Interviewer: The target is a PepSY domain-containing protein from Pseudomonas: MIEVKDAVKVAKAAANDFLGQEMALNDLMLEEVELDPDNNTWAITLGFNVPNPNKLQRIGAALSGEIFSRKYKTFIIDAQTGEFRSMKIREI

The starting antibody Fv, numbered sequentially along each chain, is: VH: EVQLQESGPGLVKPSQSLSLTCTVTGYSITSGGNWNWLRQLPGNKLEWMGYINADGSTKYNPSLKRRISITRDTSKNQFFLQLNSVTTEDTATYYCARGGGDKPLGYDYWGQGTSVTVSS VL: DIQMTQTTSSLSASLGDRVTISCRASQDIHKLLNWYQQKPDGTVKLLIYYASDLESGVPSRFSGSGSGTDYSLTISNLDQDDIATYFCQQALRRPFTFGGGTKLEIK

The predicted pose of the binder on its target:
């Protein structure tokens, strides 16, 4: 079984590979970790800030501190092999 | 530097609600992290109560879920604890804390703590 | 819920000593273990996260180790400023839970 720190590294690499080419991933941070024992997977939830295009274009409104939106993605990592399996939108 | 400060009444009567405010400076509560309430009960018993995320979503300790509410005022950079129907067993020192920054699994900034006594 | 146990509630040592504080989880927590220092005035600070990673600004004489269910905090070259209560905390599963604390005194 891989260590959770290694799963987090895989998830961050996957975030950059699948999301970072289309958007800037500002303040990429580990937000949540879960082990799914039935499927032997790590669920790694990363949070990051993306520019809010409407608020960047309206700087006066964005001065309230809302020039970025916080997004969350959950990365499913095989706990045995360390392979990235899937990326999901985090459900609230 | 990120700073958190608890405020609120130090004495609450049984069956009433406990309301506390955490004021955050040096970091916007909408920019990241999870914004936690914790308490230290008698006998060094630290208990995680719940948090509100940067997007406003909440998670609560199941032991408190029917009594706890965590909300925020983003314009004042504050988040709030409400604990309903308190008993003397809710007497504790209450802390607010940031989960993470770049270490979201640990509480890297804490308030000073505020003592709350539940008594007639 | 994951139970965290610190069997030593109080520890007395001399300046310059090396002390080790133990923490046990009721199940494997996969090194998702944090250590906190609570000073006598009630202020709390993070020392160690991920079982062994030192938080910024914490002296290198603090170190953490362990895996599975068994973890420890080691303080080398004990200093007067280290008088505090030390808590472990698991970060694997909500509700996040703490050990009962180990109070360190300098004799």
């Amino acid at each position: 079984m891989i260590e959770v720190k290694d799963a987090v590294k895989v998830a961050k690499a996957a975030a950059n590979d699948f999301l970072g080419q289309e958007m800037a991933l500002n303040d990429l941070m580990l937000e949540e970790v879960e082990l799914d024992p039935d499927n032997n997977t790590w669920a790694i939830t990363l949070g990051f800030n993306v520019p809010n295009p409407n608020k960047l274009q309206r700087i006066g409104a964005a001065l309230s501190g809302e020039i970025f939106s916080r997004k969350y993605k959950t990365f499913i990592i095989d706990a045995q092999t360390g392979e990235f399996r899937s990326m999901k939108i985090r459900e609230i | 530097e990120v700073q958190l400060q608890e405020s609120g009444p130090g004495l609450v009567k049984p069956s009433q609600s406990l309301s506390l405010t955490c004021t955050v400076t040096g970091y916007s509560i909408t920019s990241g992290g999870n914004w936690n309430w914790l308490r230290q009960l008698p006998g060094n018993k630290l208990e995680w109560m719940g948090y509100i995320n940067a997007d406003g979503s909440t998670k609560y300790n199941p032991s408190l879920k029917r009594r706890i509410s965590i909300t925020r005022d983003t314009s004042k950079n504050q988040f709030f604890l409400q604990l309903n129907s308190v008993t003397t067993e809710d007497t504790a020192t209450y802390y607010c804390a940031r989960g993470g920054g770049d270490k979201p699994l640990g509480y890297d900034y804490w308030g000073q703590g505020t003592s709350v006594t539940v008594s007639s | 819920d994951i139970q965290m146990t610190q069997t030593t509630s109080s520890l007395s040592a001399s300046l310059g000593d090396r002390v080790t504080i133990s923490c046990r989880a009721s199940q494997d927590i996969h090194k998702l273990l944090n250590w906190y220092q609570q000073k006598p005035d009630g202020t709390v600070k993070l020392l160690i996260y991920y079982a062994s990673d030192l938080e910024s600004g914490v002296p290198s004489r603090f170190s953490g180790s362990g895996s599975g269910t068994d973890y420890s905090l080691t303080i080398s070259n004990l200093d007067q400023d280290d008088i505090a209560t030390y808590f472990c905390q698991q970060a694997l599963r909500r509700p996040f839970t703490f050990g009962g604390g180990t109070k360190l005194e300098i004799k």

Designer: No binder here has been made or tested; all structures and binding effects are predictions.

Interviewer: Suppose the first trial introduces L:p.His30Phe/p.Asp53Gln. L:His30 rests against the target's Met1, Leu35 and Trp42, and L:Asp53 forms a salt bridge with its Lys5. What happens to binding?

Designer: It would probably weaken greatly, and no reliable complex emerges. Glutamine gives up the charge facing Lys5, and phenylalanine lacks histidine's polar nitrogens. Either could matter.

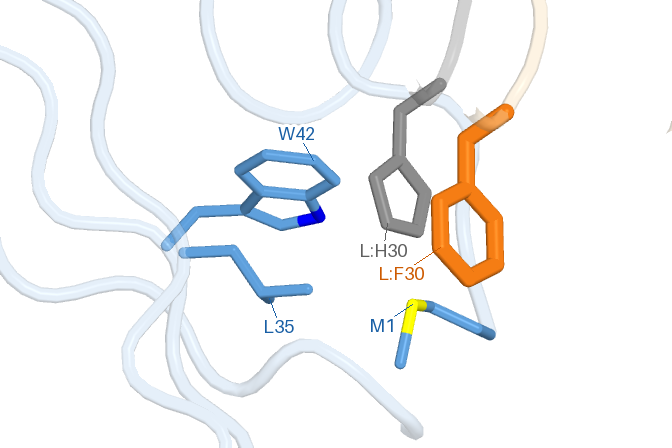
L:p.His30Phe beside the target's Met1, Leu35 and Trp42, with old side chains gray, new ones orange and target residues blue. Dashes in these pictures mark polar contacts in a single prediction; the text counts only contacts that most of the models share.

Interviewer: What's H:p.Asp55Asn/p.Pro104Leu likely to do? H:Asp55 touches the target's Tyr72 and pairs with Arg90, while H:Pro104 lies against its Leu30.

Designer: Likely enhance binding, so this becomes the incumbent. H:Asn55 loses the salt bridge but keeps Tyr72, which H:Asn53 now touches too. H:Leu104 reaches Lys5 as well as Leu30. Its longer hydrophobic side chain may cover that patch better, though the mutations share the credit.

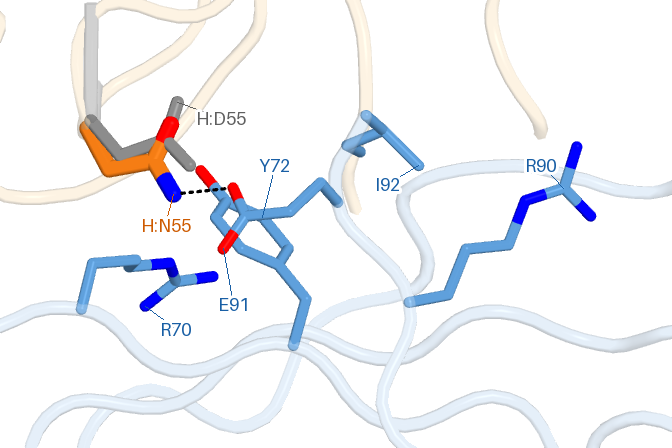
H:p.Asp55Asn near the target's Arg70, Tyr72 and Arg90.

Interviewer: Is H:p.Tyr51Glu/p.Asn55Tyr with L:p.Tyr50Ala predicted to bind worse? H:Tyr51 has no stable contact, and H:Asn55 touches the target's Tyr72. L:Tyr50 covers Val4 and Lys5, hydrogen-bonding to Glu3 and the Lys5 backbone.

Designer: Yes, worse, the prediction says. H:Tyr55 keeps Tyr72, H:Glu51 finds no partner, and L:Ala50 loses every contact. A new salt bridge from H:Lys59 to Glu32 doesn't compensate. Removing the light-chain ring is a plausible cause.

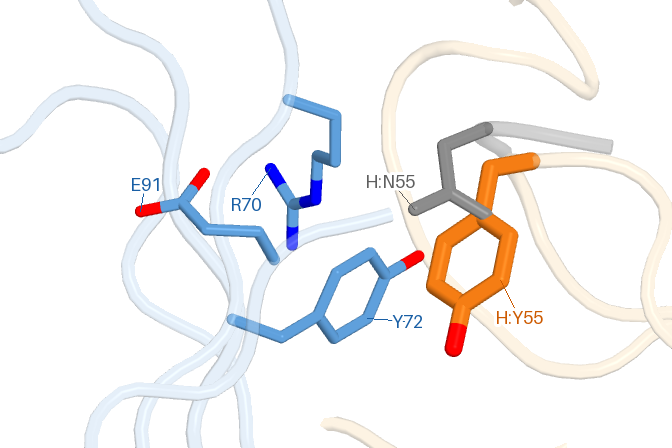
H:p.Asn55Tyr near the target's Arg70, Tyr72 and Glu91.

Interviewer: Suppose we take L:p.Lys31Asn/p.Tyr50Trp. L:Lys31 pairs with the target's Glu3, and L:Tyr50 has the contacts just described. What happens?

Designer: Probably little change, and the incumbent stays. Both links to Glu3 and the Lys5 backbone bond disappear, but L:Trp50 still covers Val4 and Lys5. That suggests a broad ring matters more here than those polar bonds.

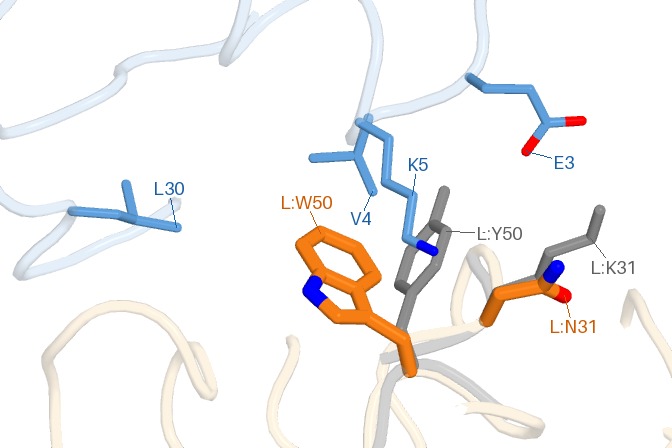
L:p.Lys31Asn/p.Tyr50Trp beside the target's Glu3, Val4 and Lys5.

Interviewer: What's H:p.Gly33Asn/p.Ala54Gly with L:p.Phe96Tyr likely to do? H:Gly33 grazes the target's Met29 and Glu31. H:Ala54 touches Arg70 and bonds to Tyr72 through its backbone. L:Phe96 has no lasting contact.

Designer: Likely enhance binding, and all three are carried forward. H:Asn33 still only grazes its neighbors, H:Gly54 keeps the Tyr72 bond, and L:Tyr96 brushes Glu32. H:Tyr51 gains a hydrogen bond to Glu32, while H:Ser31 loses one to Asn49. Added polarity may suit the glutamates, but no mutation is isolated.

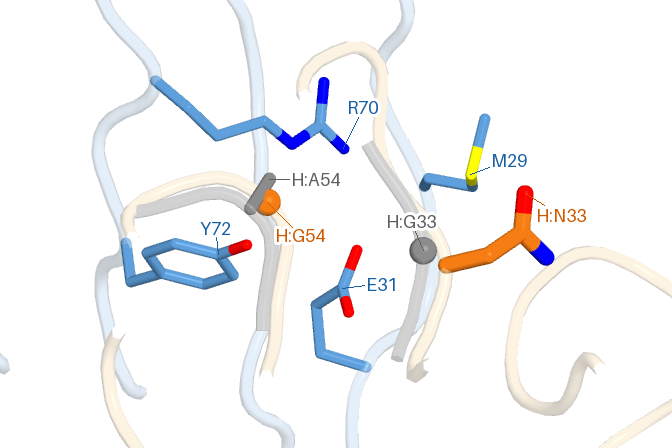
H:p.Gly33Asn/p.Ala54Gly with the target's Met29, Glu31, Arg70 and Tyr72.

Interviewer: Is H:p.Asn33His/p.Trp35Leu/p.Asn55Asp expected to bind worse? H:Asn33 skims the target's Met29 and Glu31, H:Trp35 has no steady partner, and H:Asn55 lies against Arg70 and Tyr72.

Designer: No, about equally in the prediction, so the incumbent holds. H:His33 settles against Met29, H:Leu35 makes no contact, and H:Asp55 keeps its packing and recovers the Arg90 salt bridge. Hydrogen bonds come and go nearby, perhaps cancelling out. The bridge brings no evident advantage in this combination.

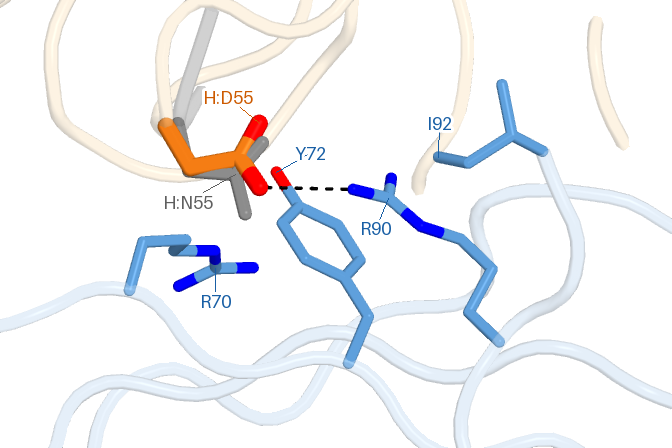
H:p.Asn55Asp near the target's Arg70, Tyr72 and Arg90.

Interviewer: Suppose H:p.Asn33His/p.Gly101Leu and L:p.Lys31Met go in. H:Asn33 is as before, H:Gly101 bonds backbone to backbone with the target's Leu30, and L:Lys31 pairs with Glu3. What happens?

Designer: Binding would probably weaken. H:His33 just brushes Glu31, L:Met31 loses the salt bridge, and H:Leu101 touches Met29 and Glu31 without the backbone bond. Earlier variants tolerated H:His33 and the loss of L:Lys31, so I suspect the leucine. Glycine may let the two backbones approach closely.

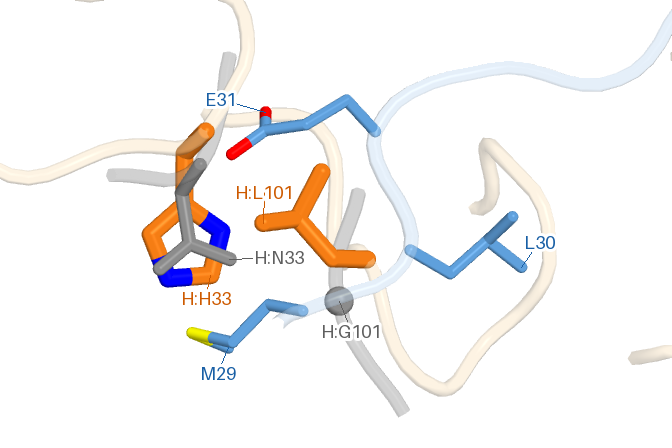
H:p.Asn33His/p.Gly101Leu beside the target's Met29, Leu30 and Glu31.

Interviewer: What's H:p.Gly32Pro/p.Gly101Tyr with L:p.Arg94Val likely to do? H:Gly32 lightly touches the target's Met29 and Arg70, H:Gly101 bonds to Leu30, and L:Arg94 forms a salt bridge with Glu32.

Designer: Likely diminish binding sharply, with no dependable binding arrangement. Proline restricts a loop, tyrosine adds bulk at the backbone contact, and valine removes a charge partner. Any of them could contribute.

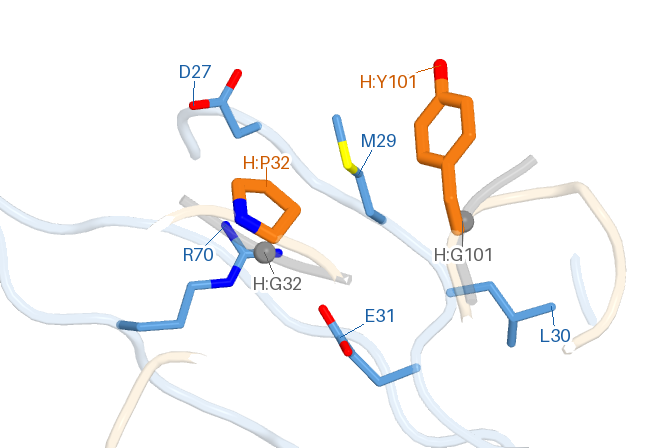
H:p.Gly32Pro/p.Gly101Tyr near the target's Met29, Leu30, Glu31 and Arg70.

Interviewer: Is H:p.Gly101Phe with L:p.Tyr50Lys predicted to bind worse? H:Gly101 holds the target's Leu30 backbone, while L:Tyr50 bonds to Glu3 and covers Val4 and Lys5.

Designer: Yes, far worse by prediction, and the complex cannot be placed with confidence. Bulk again replaces the glycine, but lysine also removes a ring and could be repelled by Lys5, so the cause stays uncertain.

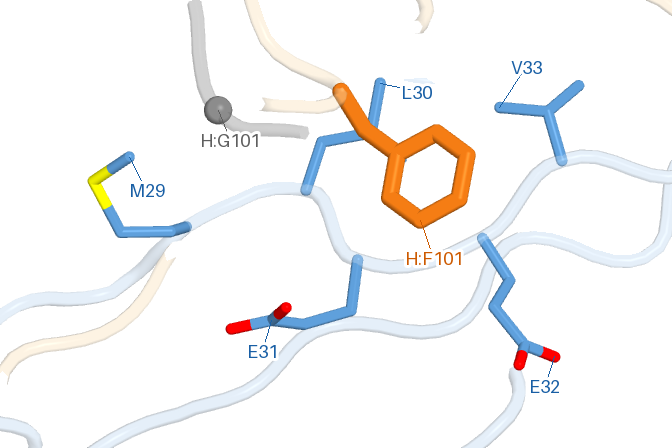
H:p.Gly101Phe beside the target's Met29 through Val33.

Interviewer: Suppose the mutations are H:p.Asn34Asp/p.Gly54Leu/p.Asn55Leu. H:Asn34 bonds to the target's Glu31 backbone, H:Gly54 bonds to Tyr72, and H:Asn55 touches Arg70 and Tyr72. What happens?

Designer: Binding would probably weaken a great deal, with no trustworthy structure to inspect. Aspartate puts negative charge near Glu31, and the leucines may crowd or reshape a loop that fits closely against Tyr72.

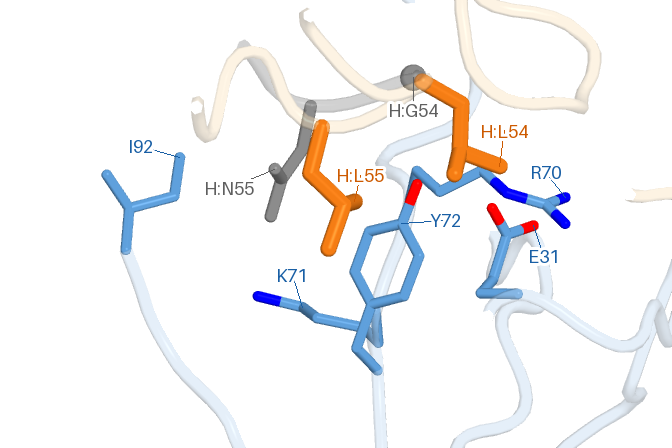
H:p.Gly54Leu/p.Asn55Leu overlaid on the incumbent's pose, near the target's Glu31, Arg70 and Tyr72.

Interviewer: What's H:p.Asn53Leu/p.Gly56Asn with L:p.Arg94Ser likely to do? H:Asn53 touches the target's Tyr72, H:Gly56 has no stable contact, and L:Arg94 pairs with Glu32.

Designer: Likely diminish binding. H:Leu53 keeps Tyr72, but neither H:Asn56 nor L:Ser94 holds on to the target. Losing the Glu32 salt bridge is the simplest explanation and fits the earlier valine variant, though the heavy-chain mutations may also cost something.

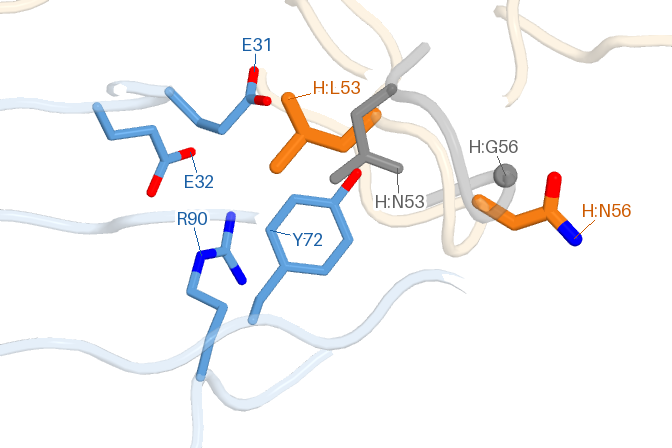
H:p.Asn53Leu/p.Gly56Asn near the target's Glu31, Glu32, Tyr72 and Arg90.

Interviewer: Is L:p.His30Leu/p.Leu92Tyr predicted to bind worse? L:His30 touches the target's Met1, Leu35 and Trp42, and L:Leu92 also rests on Trp42.

Designer: Yes, it is expected to bind worse. Both new residues touch Leu35 and Trp42, and L:Arg93 gains a bond to the Leu35 backbone, but L:Leu30 misses Met1. Given the phenylalanine variant too, histidine may fit this patch better than purely hydrophobic residues, although it is never changed alone.

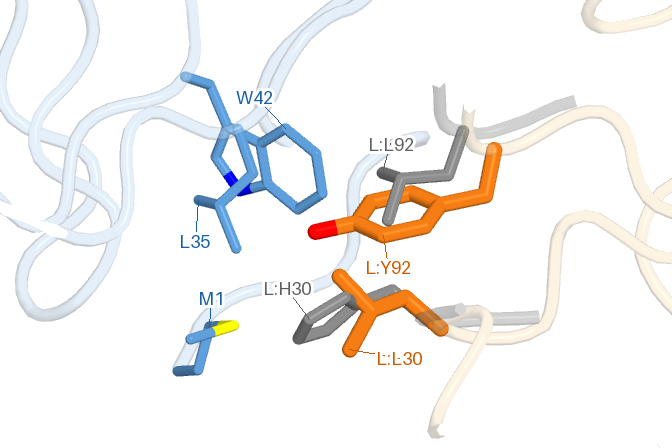
L:p.His30Leu/p.Leu92Tyr against the target's Met1, Leu35 and Trp42.

Interviewer: Suppose we combine H:p.Asn55Leu with L:p.Leu32Phe/p.Tyr96Arg. H:Asn55 touches the target's Arg70 and Tyr72, L:Leu32 sits against Val4 and Val33, and L:Tyr96 brushes Glu32. What happens?

Designer: Binding would probably weaken markedly. Yet H:Leu55 and L:Phe32 keep the same partners, and L:Arg96 gains a salt bridge to Glu32, so the contacts don't explain the drop. Crowding by phenylalanine is possible, as is a poor fit for H:Leu55, which appears in another much weaker prediction.

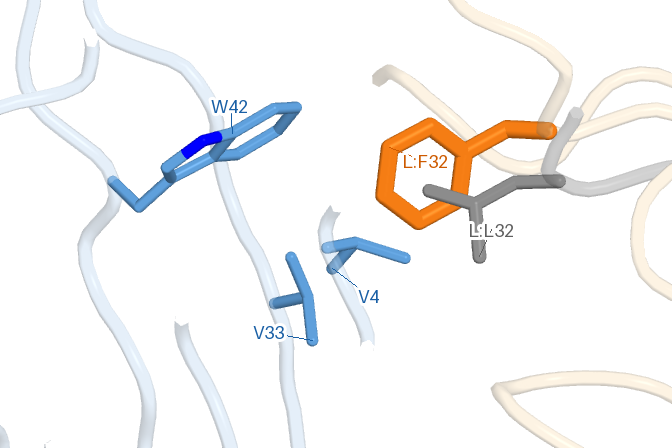
L:p.Leu32Phe beside the target's Val4, Val33 and Trp42.

Interviewer: What's H:p.Tyr51Arg with L:p.Leu32Val likely to do? H:Tyr51 touches and hydrogen-bonds to the target's Glu32, and L:Leu32 lies against Val4 and Val33.

Designer: Likely enhance binding, giving a new incumbent. H:Arg51 forms a salt bridge with Glu31, and H:Asn34 shifts its bond from that residue's backbone to its side chain. L:Val32 only skims the two valines. Positive charge plausibly suits this acidic strand, consistent with the earlier H:Glu51 variant, but the smaller valine might also ease the fit.

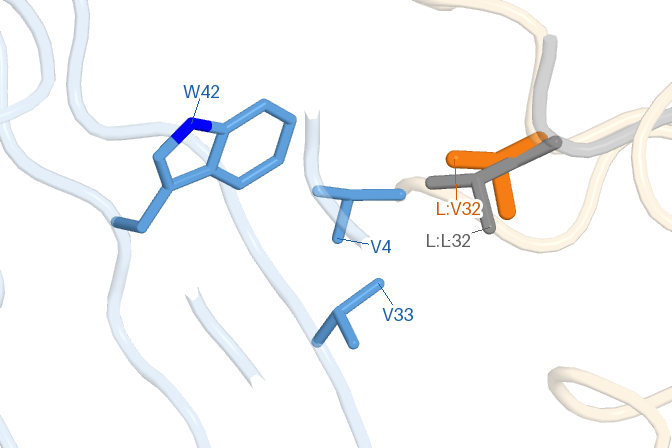
L:p.Leu32Val beside the target's Val4, Val33 and Trp42.

Interviewer: Is L:p.Tyr50His/p.Leu92Phe expected to bind worse? L:Tyr50 bonds to the target's Glu3 and covers Val4 and Lys5, while L:Leu92 touches Trp42.

Designer: Yes, predicted binding is worse. L:His50 keeps only Lys5, while L:Phe92 touches Leu35 as well as Trp42. The smaller histidine ring may cover too little, and the added aromatic contact, like that of L:Tyr92, doesn't rescue the variant.

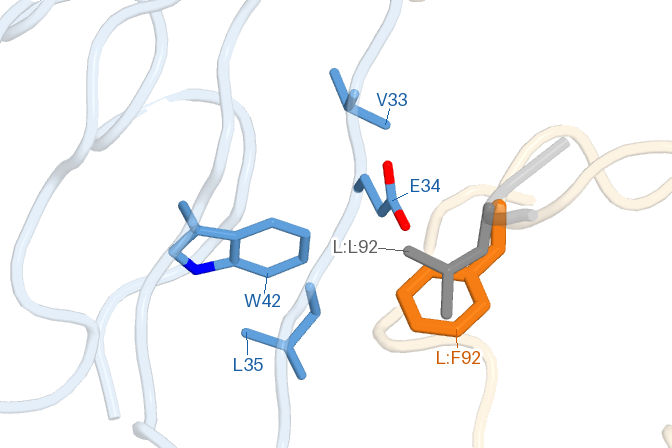
L:p.Leu92Phe near the target's Val33, Leu35 and Trp42.

Interviewer: Which design comes out best overall?

Designer: The one carrying H:p.Gly33Asn/p.Tyr51Arg/p.Ala54Gly/p.Asp55Asn/p.Pro104Leu and L:p.Leu32Val/p.Phe96Tyr. It has a confidently modelled interface and is predicted to bind far better than the start: VH: EVQLQESGPGLVKPSQSLSLTCTVTGYSITSGNNWNWLRQLPGNKLEWMGRINGNGSTKYNPSLKRRISITRDTSKNQFFLQLNSVTTEDTATYYCARGGGDKLLGYDYWGQGTSVTVSS VL: DIQMTQTTSSLSASLGDRVTISCRASQDIHKVLNWYQQKPDGTVKLLIYYASDLESGVPSRFSGSGSGTDYSLTISNLDQDDIATYFCQQALRRPYTFGGGTKLEIK

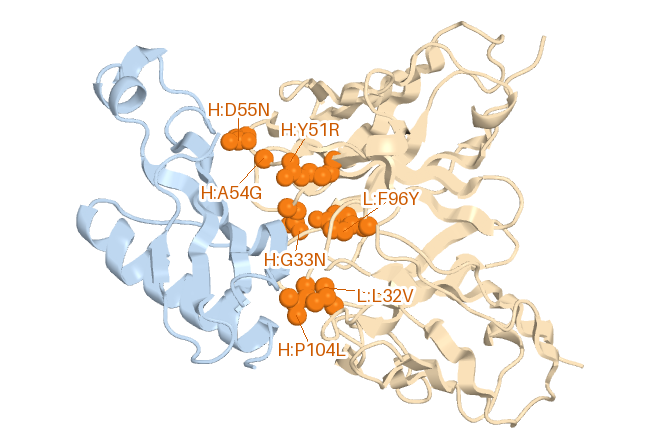
The final complex, with the target pale blue, the binder pale orange and side chains that differ from the start as orange spheres.

Interviewer: What does this target want from a binder?

Designer: The predictions favor positive and polar partners for its acidic strand: H:Arg51 and H:Asn34 at Glu31, and L:Arg94 at Glu32. At the target's Leu30, they favor H:Gly101 for backbone pairing, with H:Leu104 and H:Leu105 providing hydrophobic cover. Around Arg70 and Tyr72, they favor the compact H:Asn53, H:Gly54 and H:Asn55.

The target's Val4 and Lys5 suit a large aromatic such as L:Tyr50, with L:Asp53 supplying opposite charge to Lys5. L:Lys31 pairs with Glu3 but seems replaceable. L:His30 and L:Leu92 suit the patch around Trp42.

The predictions argue against bulk at H:Gly101 or L:Val32, leucines in the loop facing Tyr72, negative charge near Glu31, and removing L:Arg94 or shrinking L:Tyr50. Since the mutations always come in groups, each of these preferences remains an inference.